A binder for this site on an archaeal protein, a putative ribosomal RNA large subunit methyltransferase H, has a mixed surface to deal with. Leucine, methionine and aromatic side chains lie among glutamates and arginines, so the binder must cover greasy patches without leaving polar groups buried and unpaired.

The target sequence: MIRVVCVGRLKSEFALLQEEYLKRIRGLGKIEVIEVKQDKDILNHIKRGSTYVCDERGKELTSQEFSNLLKEDVNFVIGGPEGFSMDIPGERISFSKMTFSHQLFRIMLLEQIYRGLCILHNHPYPK

The starting design, a 94-residue helical minibinder: GKKSSKKKLKKLVKKFKDMLKAAKNDKNYPKRAKSVKELEKQAKNVKNKKDLKKFFFSVLDAGLFKFFAFFFAASGGDFDDFLASFFSFLRSDD

Predicted starting complex, target first:
Amino acid sequence: MIRVVCVGRLKSEFALLQEEYLKRIRGLGKIEVIEVKQDKDILNHIKRGSTYVCDERGKELTSQEFSNLLKEDVNFVIGGPEGFSMDIPGERISFSKMTFSHQLFRIMLLEQIYRGLCILHNHPYPK
Amino acid sequence: GKKSSKKKLKKLVKKFKDMLKAAKNDKNYPKRAKSVKELEKQAKNVKNKKDLKKFFFSVLDAGLFKFFAFFFAASGGDFDDFLASFFSFLRSDD
Repeated sequence: MIRVVCVGRLKSEFALLQEEYLKRIRGLGKIEVIEVKQDKDILNHIKRGSTYVCDERGKELTSQEFSNLLKEDVNFVIGGPEGFSMDIPGERISFSKMTFSHQLFRIMLLEQIYRGLCILHNHPYPK
Repeated sequence: GKKSSKKKLKKLVKKFKDMLKAAKNDKNYPKRAKSVKELEKQAKNVKNKKDLKKFFFSVLDAGLFKFFAFFFAASGGDFDDFLASFFSFLRSDD
């Protein structure tokens, strides 16, 4: 089971991207995207499994390393535009040293999850 | 109308073509040369919003989206604004 807990709502302009990747992911595994209004609400939605916090300063993972995170129940946390007001437990991970909006970071995370599941299932990644 | 939509489609495709050209000359991305060549061929065949949407996901799947974001930011552009306009265009009716 994969959970993505996000502070804030996805802008409707990005909905096509999220919907496409969720459709692809759900062909290979179970995923839930949870939107909370405040970062203090994140802990209410973190379930069993390892927790990873998406942070531009976090450890940058290869696709293979990222795929290993998906082998068991996992929680991914994405903060809001102002970051976190409290300490959220979990290892910090990154997909780039560049700062992206939380909107784009969510889409990039979903792309990485799909790619990671393709790796685990020996499924060709779409070209 | 459709003439305005067609013009905006061509402008967006040109923006992606310029990015792909820059990616060919970036020594930090040599392993992506084959993907860039394939994407350049696909870009020539984008005729409508359906093609453009498919092309955009091909760019993501090739891992070039991060490169494009970096390239755009380095030129002083607002990448979030570009993408918001792009997705608004994809969602609009012709």

Every structure and outcome here is computed, with no affinity measured. Each step is compared with the best design so far, the working design. Swaps are always in the binder, and the residues they touch belong to the target.

The first step is K66Q, in the binder's fourth helix, where Lys66 lies against the target's Phe95 and Met108 and hydrogen-bonds to the Phe95 backbone. Predicted binding is much stronger, and this becomes the working design. Gln66 keeps Met108 and adds Glu111, including a backbone hydrogen bond. The pose shifts, bringing binder Phe65 onto Leu17 and Ile107 and letting binder Gly63 bond to Arg115, though some other contacts are lost. A neutral side chain may be easier to bury here, allowing the helix to settle differently.

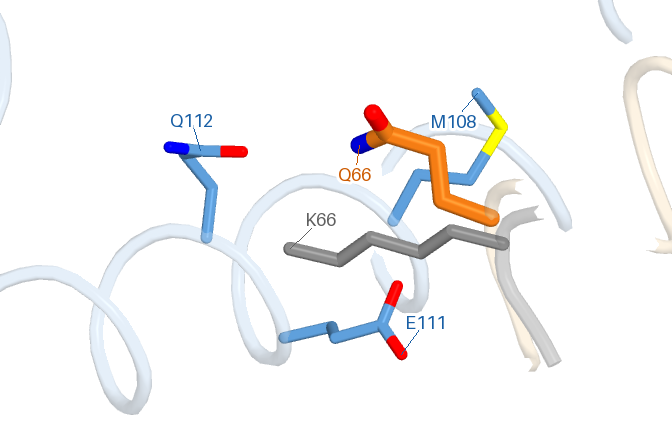
K66Q near Met108, Glu111 and Gln112, with the old binder laid onto the new pose, the old side chain gray, the new one orange and target residues blue. Each close-up shows one of several predicted models, with close polar atoms joined by dashes; a bond that most other predictions lack is treated as absent in the text.

Next is D61A, in the third helix, where Asp61 forms a salt bridge with the target's Arg24. The swap is computed to be unfavorable and is dropped. Alanine only grazes Arg24, Tyr125 and Pro126, and the missing charge pair is the likely cost.

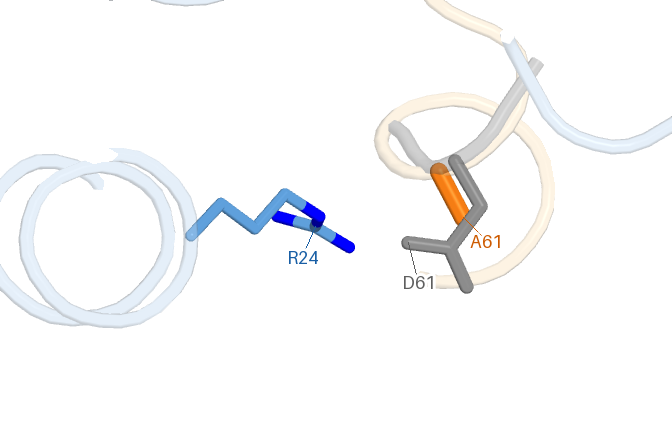
D61A beside the target's Arg24.

F57M+L60T+F65W changes three hydrophobic residues. Phe57 rests on the target's Glu20, Leu60 covers Leu17 and Tyr21, and Phe65 sits among Leu17, Leu104, Ile107 and Met108. Predicted binding is far weaker, with no reliable placement of the binder. Tryptophan may crowd the pocket, or threonine may cover too little, but the effects cannot be separated.

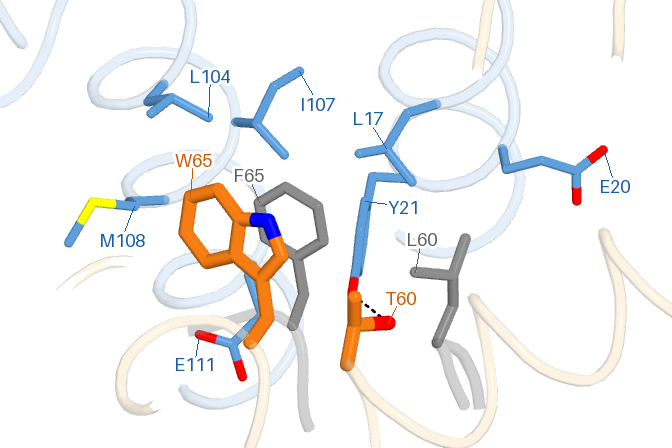
F65W and L60T with the target's Leu17, Tyr21, Leu104, Ile107 and Met108.

In L60A+G63V+Q66R, the starting contacts are Leu60 with the target's Leu17, Tyr21 and Tyr125, the Gly63 backbone with Arg115, and Gln66 with Met108 and Glu111. The combination is predicted to diminish binding sharply. The pose moves, Ala60 and Arg66 make only glancing contact, and Val63 makes none that lasts. Lost hydrophobic bulk, a stiffer loop and the return of positive charge at 66 could each contribute.

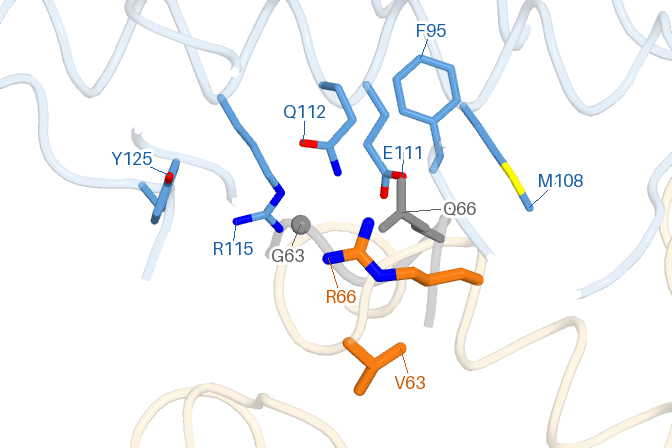
Q66R and G63V near the target's Phe95, Met108, Glu111, Gln112 and Arg115.

N28K+Q66M+A73N involves Asn28, which has no lasting target contact, Gln66 on Met108 and Glu111, and Ala73 on Phe100. Predicted binding is about the same, so the working design stays. Met66 lies against Phe95, Met108 and Gln112 and retains the backbone bond to Glu111, while Asn73 meets Met98. Methionine is neutral, unbranched and close to glutamine in length, which may let it stand in.

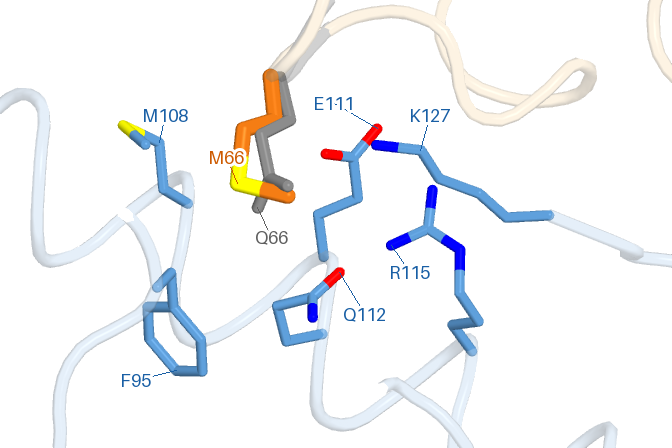
Q66M among the target's Phe95, Met108, Glu111 and Gln112.

The next step is L64A+A69N+D80L. Leu64 brushes the target's Glu111, Ala69 sits against Leu104 and Met108, and Asp80, in the fifth helix, touches Phe14 and hydrogen-bonds to Ser101. Together the swaps are computed to be highly unfavorable, and the complex has no dependable arrangement. Leucine cannot make the aspartate's side-chain bond, and asparagine adds polar bulk at a greasy spot, so there is more than one suspect.

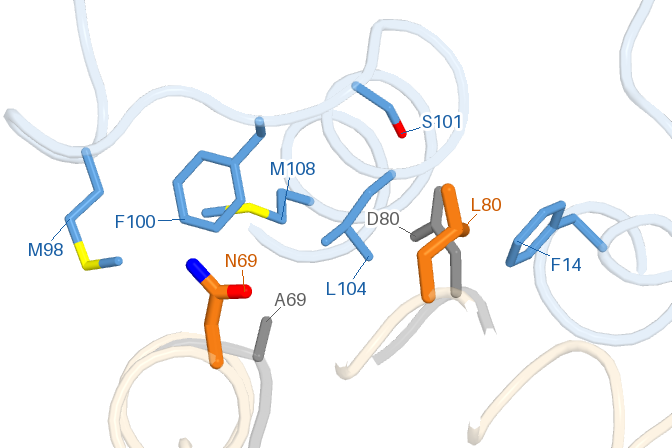
D80L and A69N near the target's Phe14, Ser101, Leu104 and Met108.

D61S+A69S+A84Q alters Asp61, the partner of the target's Arg24, along with Ala69 on Leu104 and Met108, and Ala84 at the fringe of Glu13. Predicted binding drops steeply, and the binder's position becomes uncertain. Serine cannot form the salt bridge, but alanine at 61 was less damaging, so the other swaps may add to the loss.

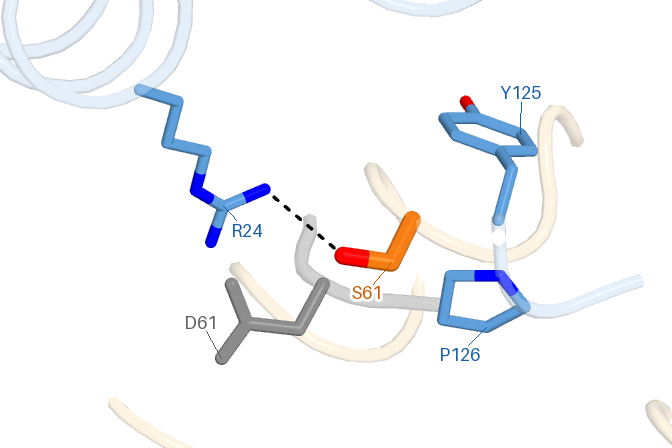
D61S near the target's Arg24, Tyr125 and Pro126.

With F70E+A73E+F79M, attention turns to Phe70, which contacts the target's Ser96, Phe100 and Met108, Ala73 on Phe100, and Phe79 on Leu104. This set is predicted to boost binding, and all three swaps enter the working design. Glu70 hydrogen-bonds to Ser96, both glutamates lie along Met98 and Phe100, and Met79 keeps Leu104. Binder Gln66 also bonds to the Phe95 backbone, while binder Ala69 loses Leu104 and Met108. Glutamate may suit this target loop by offering a carbon stem for packing and a polar tip, though no single swap can be credited.

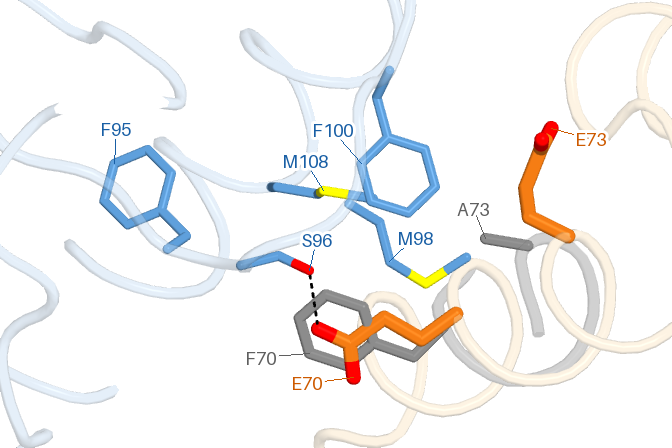
F70E and A73E along the target's Phe95, Ser96, Met98 and Phe100.

A62V+L64S+L83Y follows. Ala62 skims the target's Pro126, Leu64 makes a backbone hydrogen bond with Glu111, and Leu83 nestles against Phe14 and Leu17. Predicted binding is much weaker. Tyr83 trades Leu17 for Leu104, Ser64 loses the Glu111 bond, and binder Leu60 and Gly63 lose their bonds to Tyr125 and Arg115. The swaps together seem to unseat the stretch from 60 to 64, and tyrosine may be too large for its site.

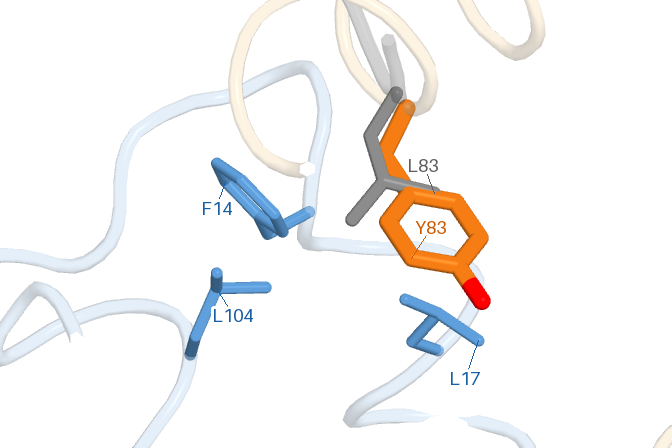
L83Y beside the target's Phe14, Leu17 and Leu104.

D61A is now tried on the updated working design, where Asp61 still pairs with the target's Arg24. Here too, predicted binding is weaker. Ala61 hardly reaches Arg24 or Pro126, and the same result in two backgrounds supports a real role for the salt bridge in the model.

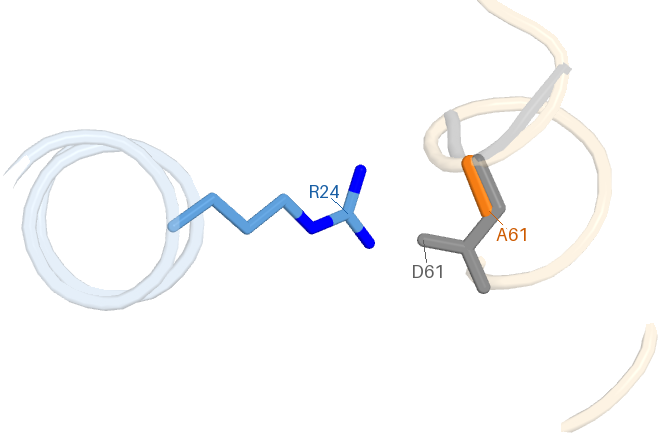
D61A and the target's Arg24 in the updated design.

L60A+L83D+A84L replaces Leu60, which contacts the target's Tyr21 and Tyr125, Leu83 on Phe14 and Leu17, and Ala84 near Glu13. The result is computed to be strongly unfavorable, with no trustworthy docking. Shrinking one leucine and turning the other into an acid probably strips hydrophobic cover from the target's helix.

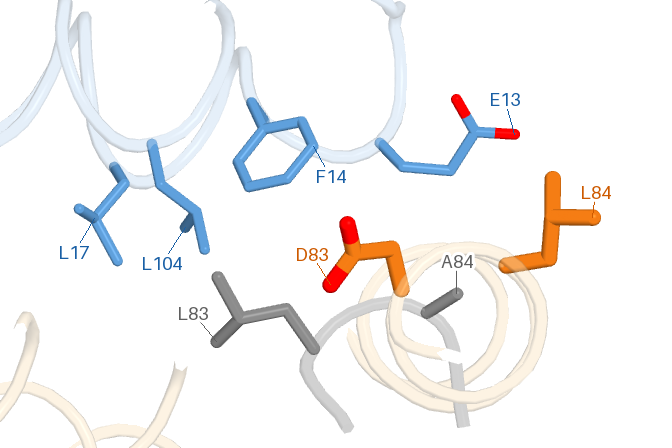
L83D and A84L near the target's Glu13, Phe14, Leu17 and Leu104.

In F56R+F65L+Q66L, Phe56 starts on the target's Leu17 and Phe65 in its hydrophobic pocket, while Gln66 touches Met108 and bonds to Phe95, Glu111 and Gln112. Predicted binding is far weaker, and the model cannot settle on a pose. Arginine brings charge to a greasy patch, Leu65 may underfill the pocket, and Leu66 has no amide, so the blame cannot be assigned.

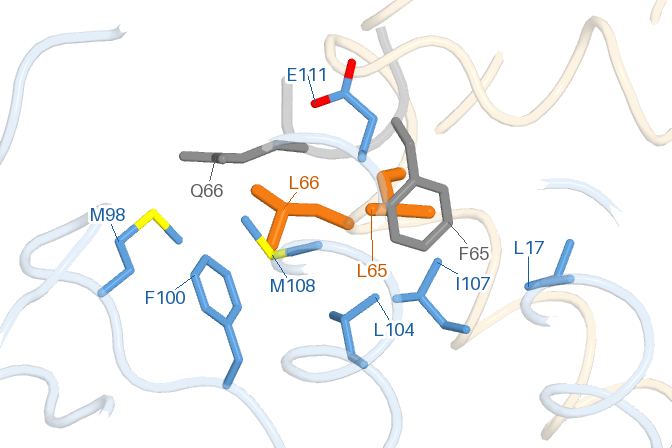
F65L and Q66L with the target's Leu17, Leu104, Ile107, Met108 and Glu111.

A84K acts alone on a residue that only just reaches the target's Glu13. Predicted binding is essentially unchanged, and the swap is not kept. Lys84 leans on Glu13 without forming a salt bridge, perhaps because water competes well for charges at the rim.

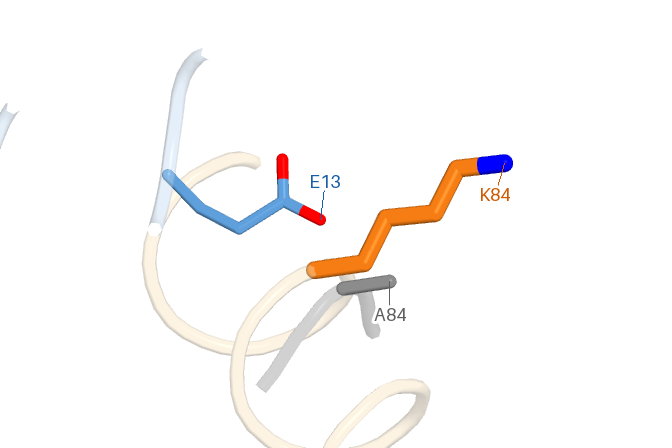
A84K next to the target's Glu13.

Then comes G63K+E73P+F87L. Gly63 bonds through its backbone to the target's Arg115, Glu73 lies along Met98 and Phe100, and Phe87 covers Glu13 and Leu17. These swaps are predicted to diminish binding greatly. Lys63 bonds to Gln112 but sits close to the like charge of Arg115, Pro73 loses steady contact, and Leu87 keeps its partners and adds Phe14. The pose shifts, pulling binder Phe65 off Leu17 and Ile107. Charge repulsion and a proline in a helix are both plausible causes.

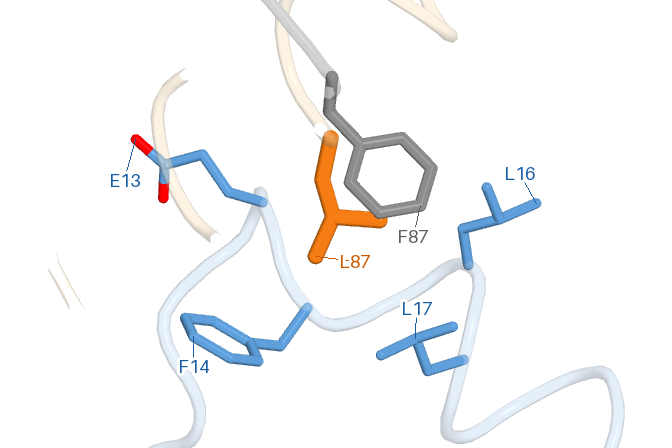
F87L with the target's Glu13, Phe14, Leu16 and Leu17.

R32Q+L83I+A84K takes in Arg32, which makes no steady contact, Leu83 on the target's Phe14 and Leu17, and Ala84 beside Glu13. Computed binding holds about level, and nothing is carried forward. Ile83 keeps the leucine's partners, suggesting that a similar aliphatic side chain will serve. Lys84 touches Glu13 but approaches the target's Lys11, and binder Arg91 gains a salt bridge to Glu13 while binder Leu60 loses its bond to Tyr125.

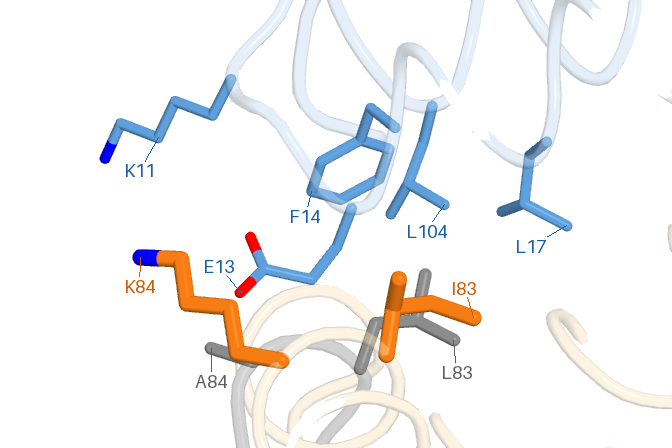
L83I and A84K near the target's Lys11, Glu13, Phe14 and Leu17.

For F57Y+E73K+S88A, Phe57 begins against the target's Glu20, Glu73 against Met98 and Phe100, and Ser88 without a stable partner. There is little change in predicted binding, so the working design stands. Tyr57 stays on Glu20, and Lys73 keeps Met98 and Phe100 while bonding to the Thr99 backbone. The tolerated reversal suggests that the sign of the charge at 73 matters little.

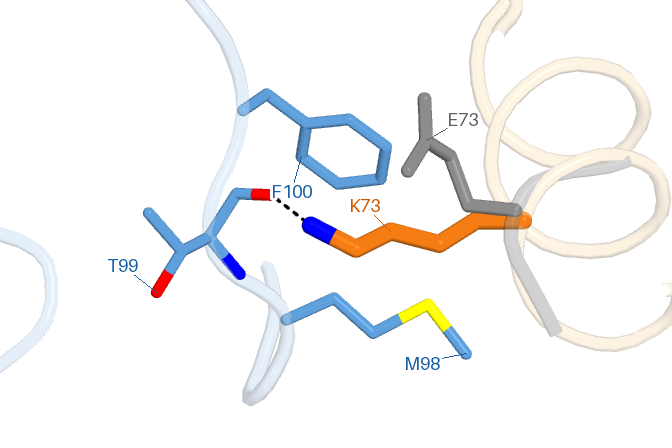
E73K beside the target's Met98, Thr99 and Phe100.

L83N tests by itself the leucine that rests on the target's Phe14 and Leu17. It is computed to be very unfavorable. Asn83 retains Phe14 but loses Leu17, and binder Arg32 ends up near the like-charged Arg115. Asparagine is roughly leucine's shape, so its polarity is the likely problem in this oily spot.

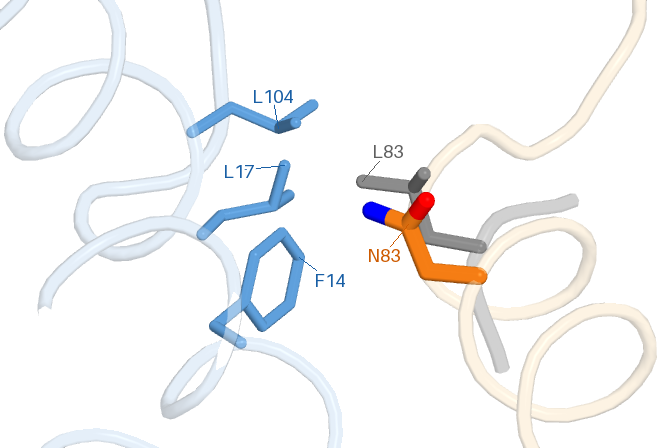
L83N with the target's Phe14, Leu17 and Leu104.

K10A changes a lysine in the binder's first helix that has no persistent target contact. Predicted binding stays much as it was, and the swap is left out. Ala10 makes no steady contact either, as expected for a position outside the interface.

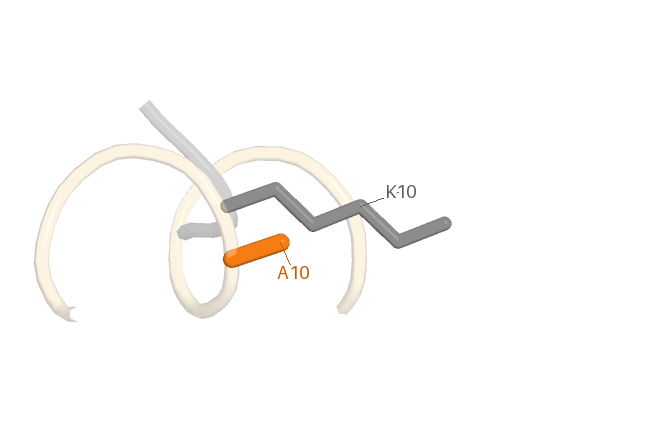
K10A, with no target residue close enough to be drawn.

Q66W replaces the glutamine that touches the target's Met108 and hydrogen-bonds to Gln112, the Phe95 backbone and, through its own backbone, Glu111. Predicted binding is much weaker. Trp66 lies against Phe95 and Met108 and keeps the Glu111 bond, but the other hydrogen bonds go, and binder Asp80 leaves Leu104. Since methionine was tolerated in an earlier combination without an amide, the rigid bulk of the ring may matter more than the lost bonds.

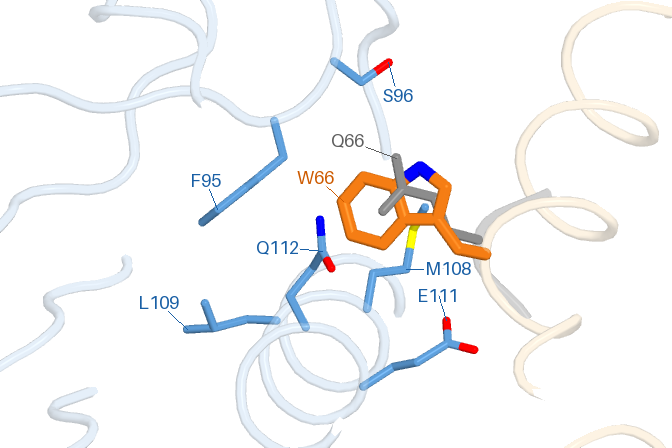
Q66W among the target's Phe95, Met108, Glu111 and Gln112.

The best design overall carries K66Q+F70E+A73E+F79M. Its predicted binding is far stronger than that of the start, and its interface is modelled with confidence.

Its sequence: GKKSSKKKLKKLVKKFKDMLKAAKNDKNYPKRAKSVKELEKQAKNVKNKKDLKKFFFSVLDAGLFQFFAEFFEASGGDMDDFLASFFSFLRSDD

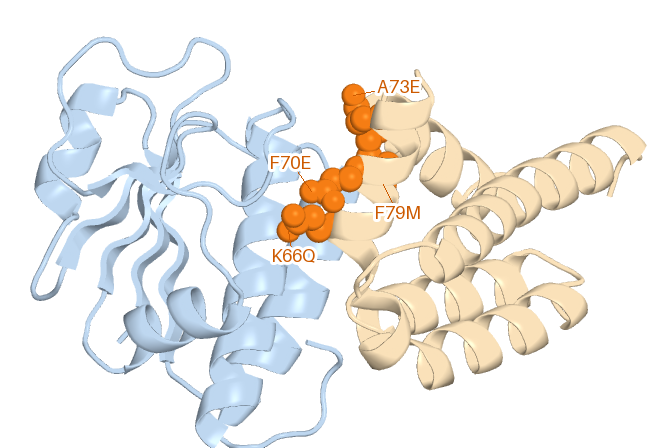
The whole final complex, with the target pale blue, the binder pale orange and the side chains that differ from the start as orange spheres.

For this target, the predictions favor a hydrophobic center with well-placed polar groups around it. The center has binder Phe65 among the target's Leu17, Leu104, Ile107 and Met108, supported by binder Phe56, Leu60, Met79 and Phe87, although these were only changed in combinations. Binder position 83 favors a medium aliphatic side chain, leucine or isoleucine, against Phe14 and Leu17. Position 66 favors a slim, neutral one, with glutamine best supported, and position 61 favors aspartate facing the target's Arg24.

The favored design also keeps binder Gly63 by the target's Arg115, Asp80 bonded to Ser101 and Glu70 bonded to Ser96, while binder positions 10, 73 and 84 accept some variation. The predictions argue most directly against lysine or tryptophan at 66, a polar side chain at 83 and removal of the charge at 61. Less certainly, they warn against resizing Phe65, shrinking Leu60, putting a positive charge next to the target's Arg115, or placing proline in the binder's fourth helix.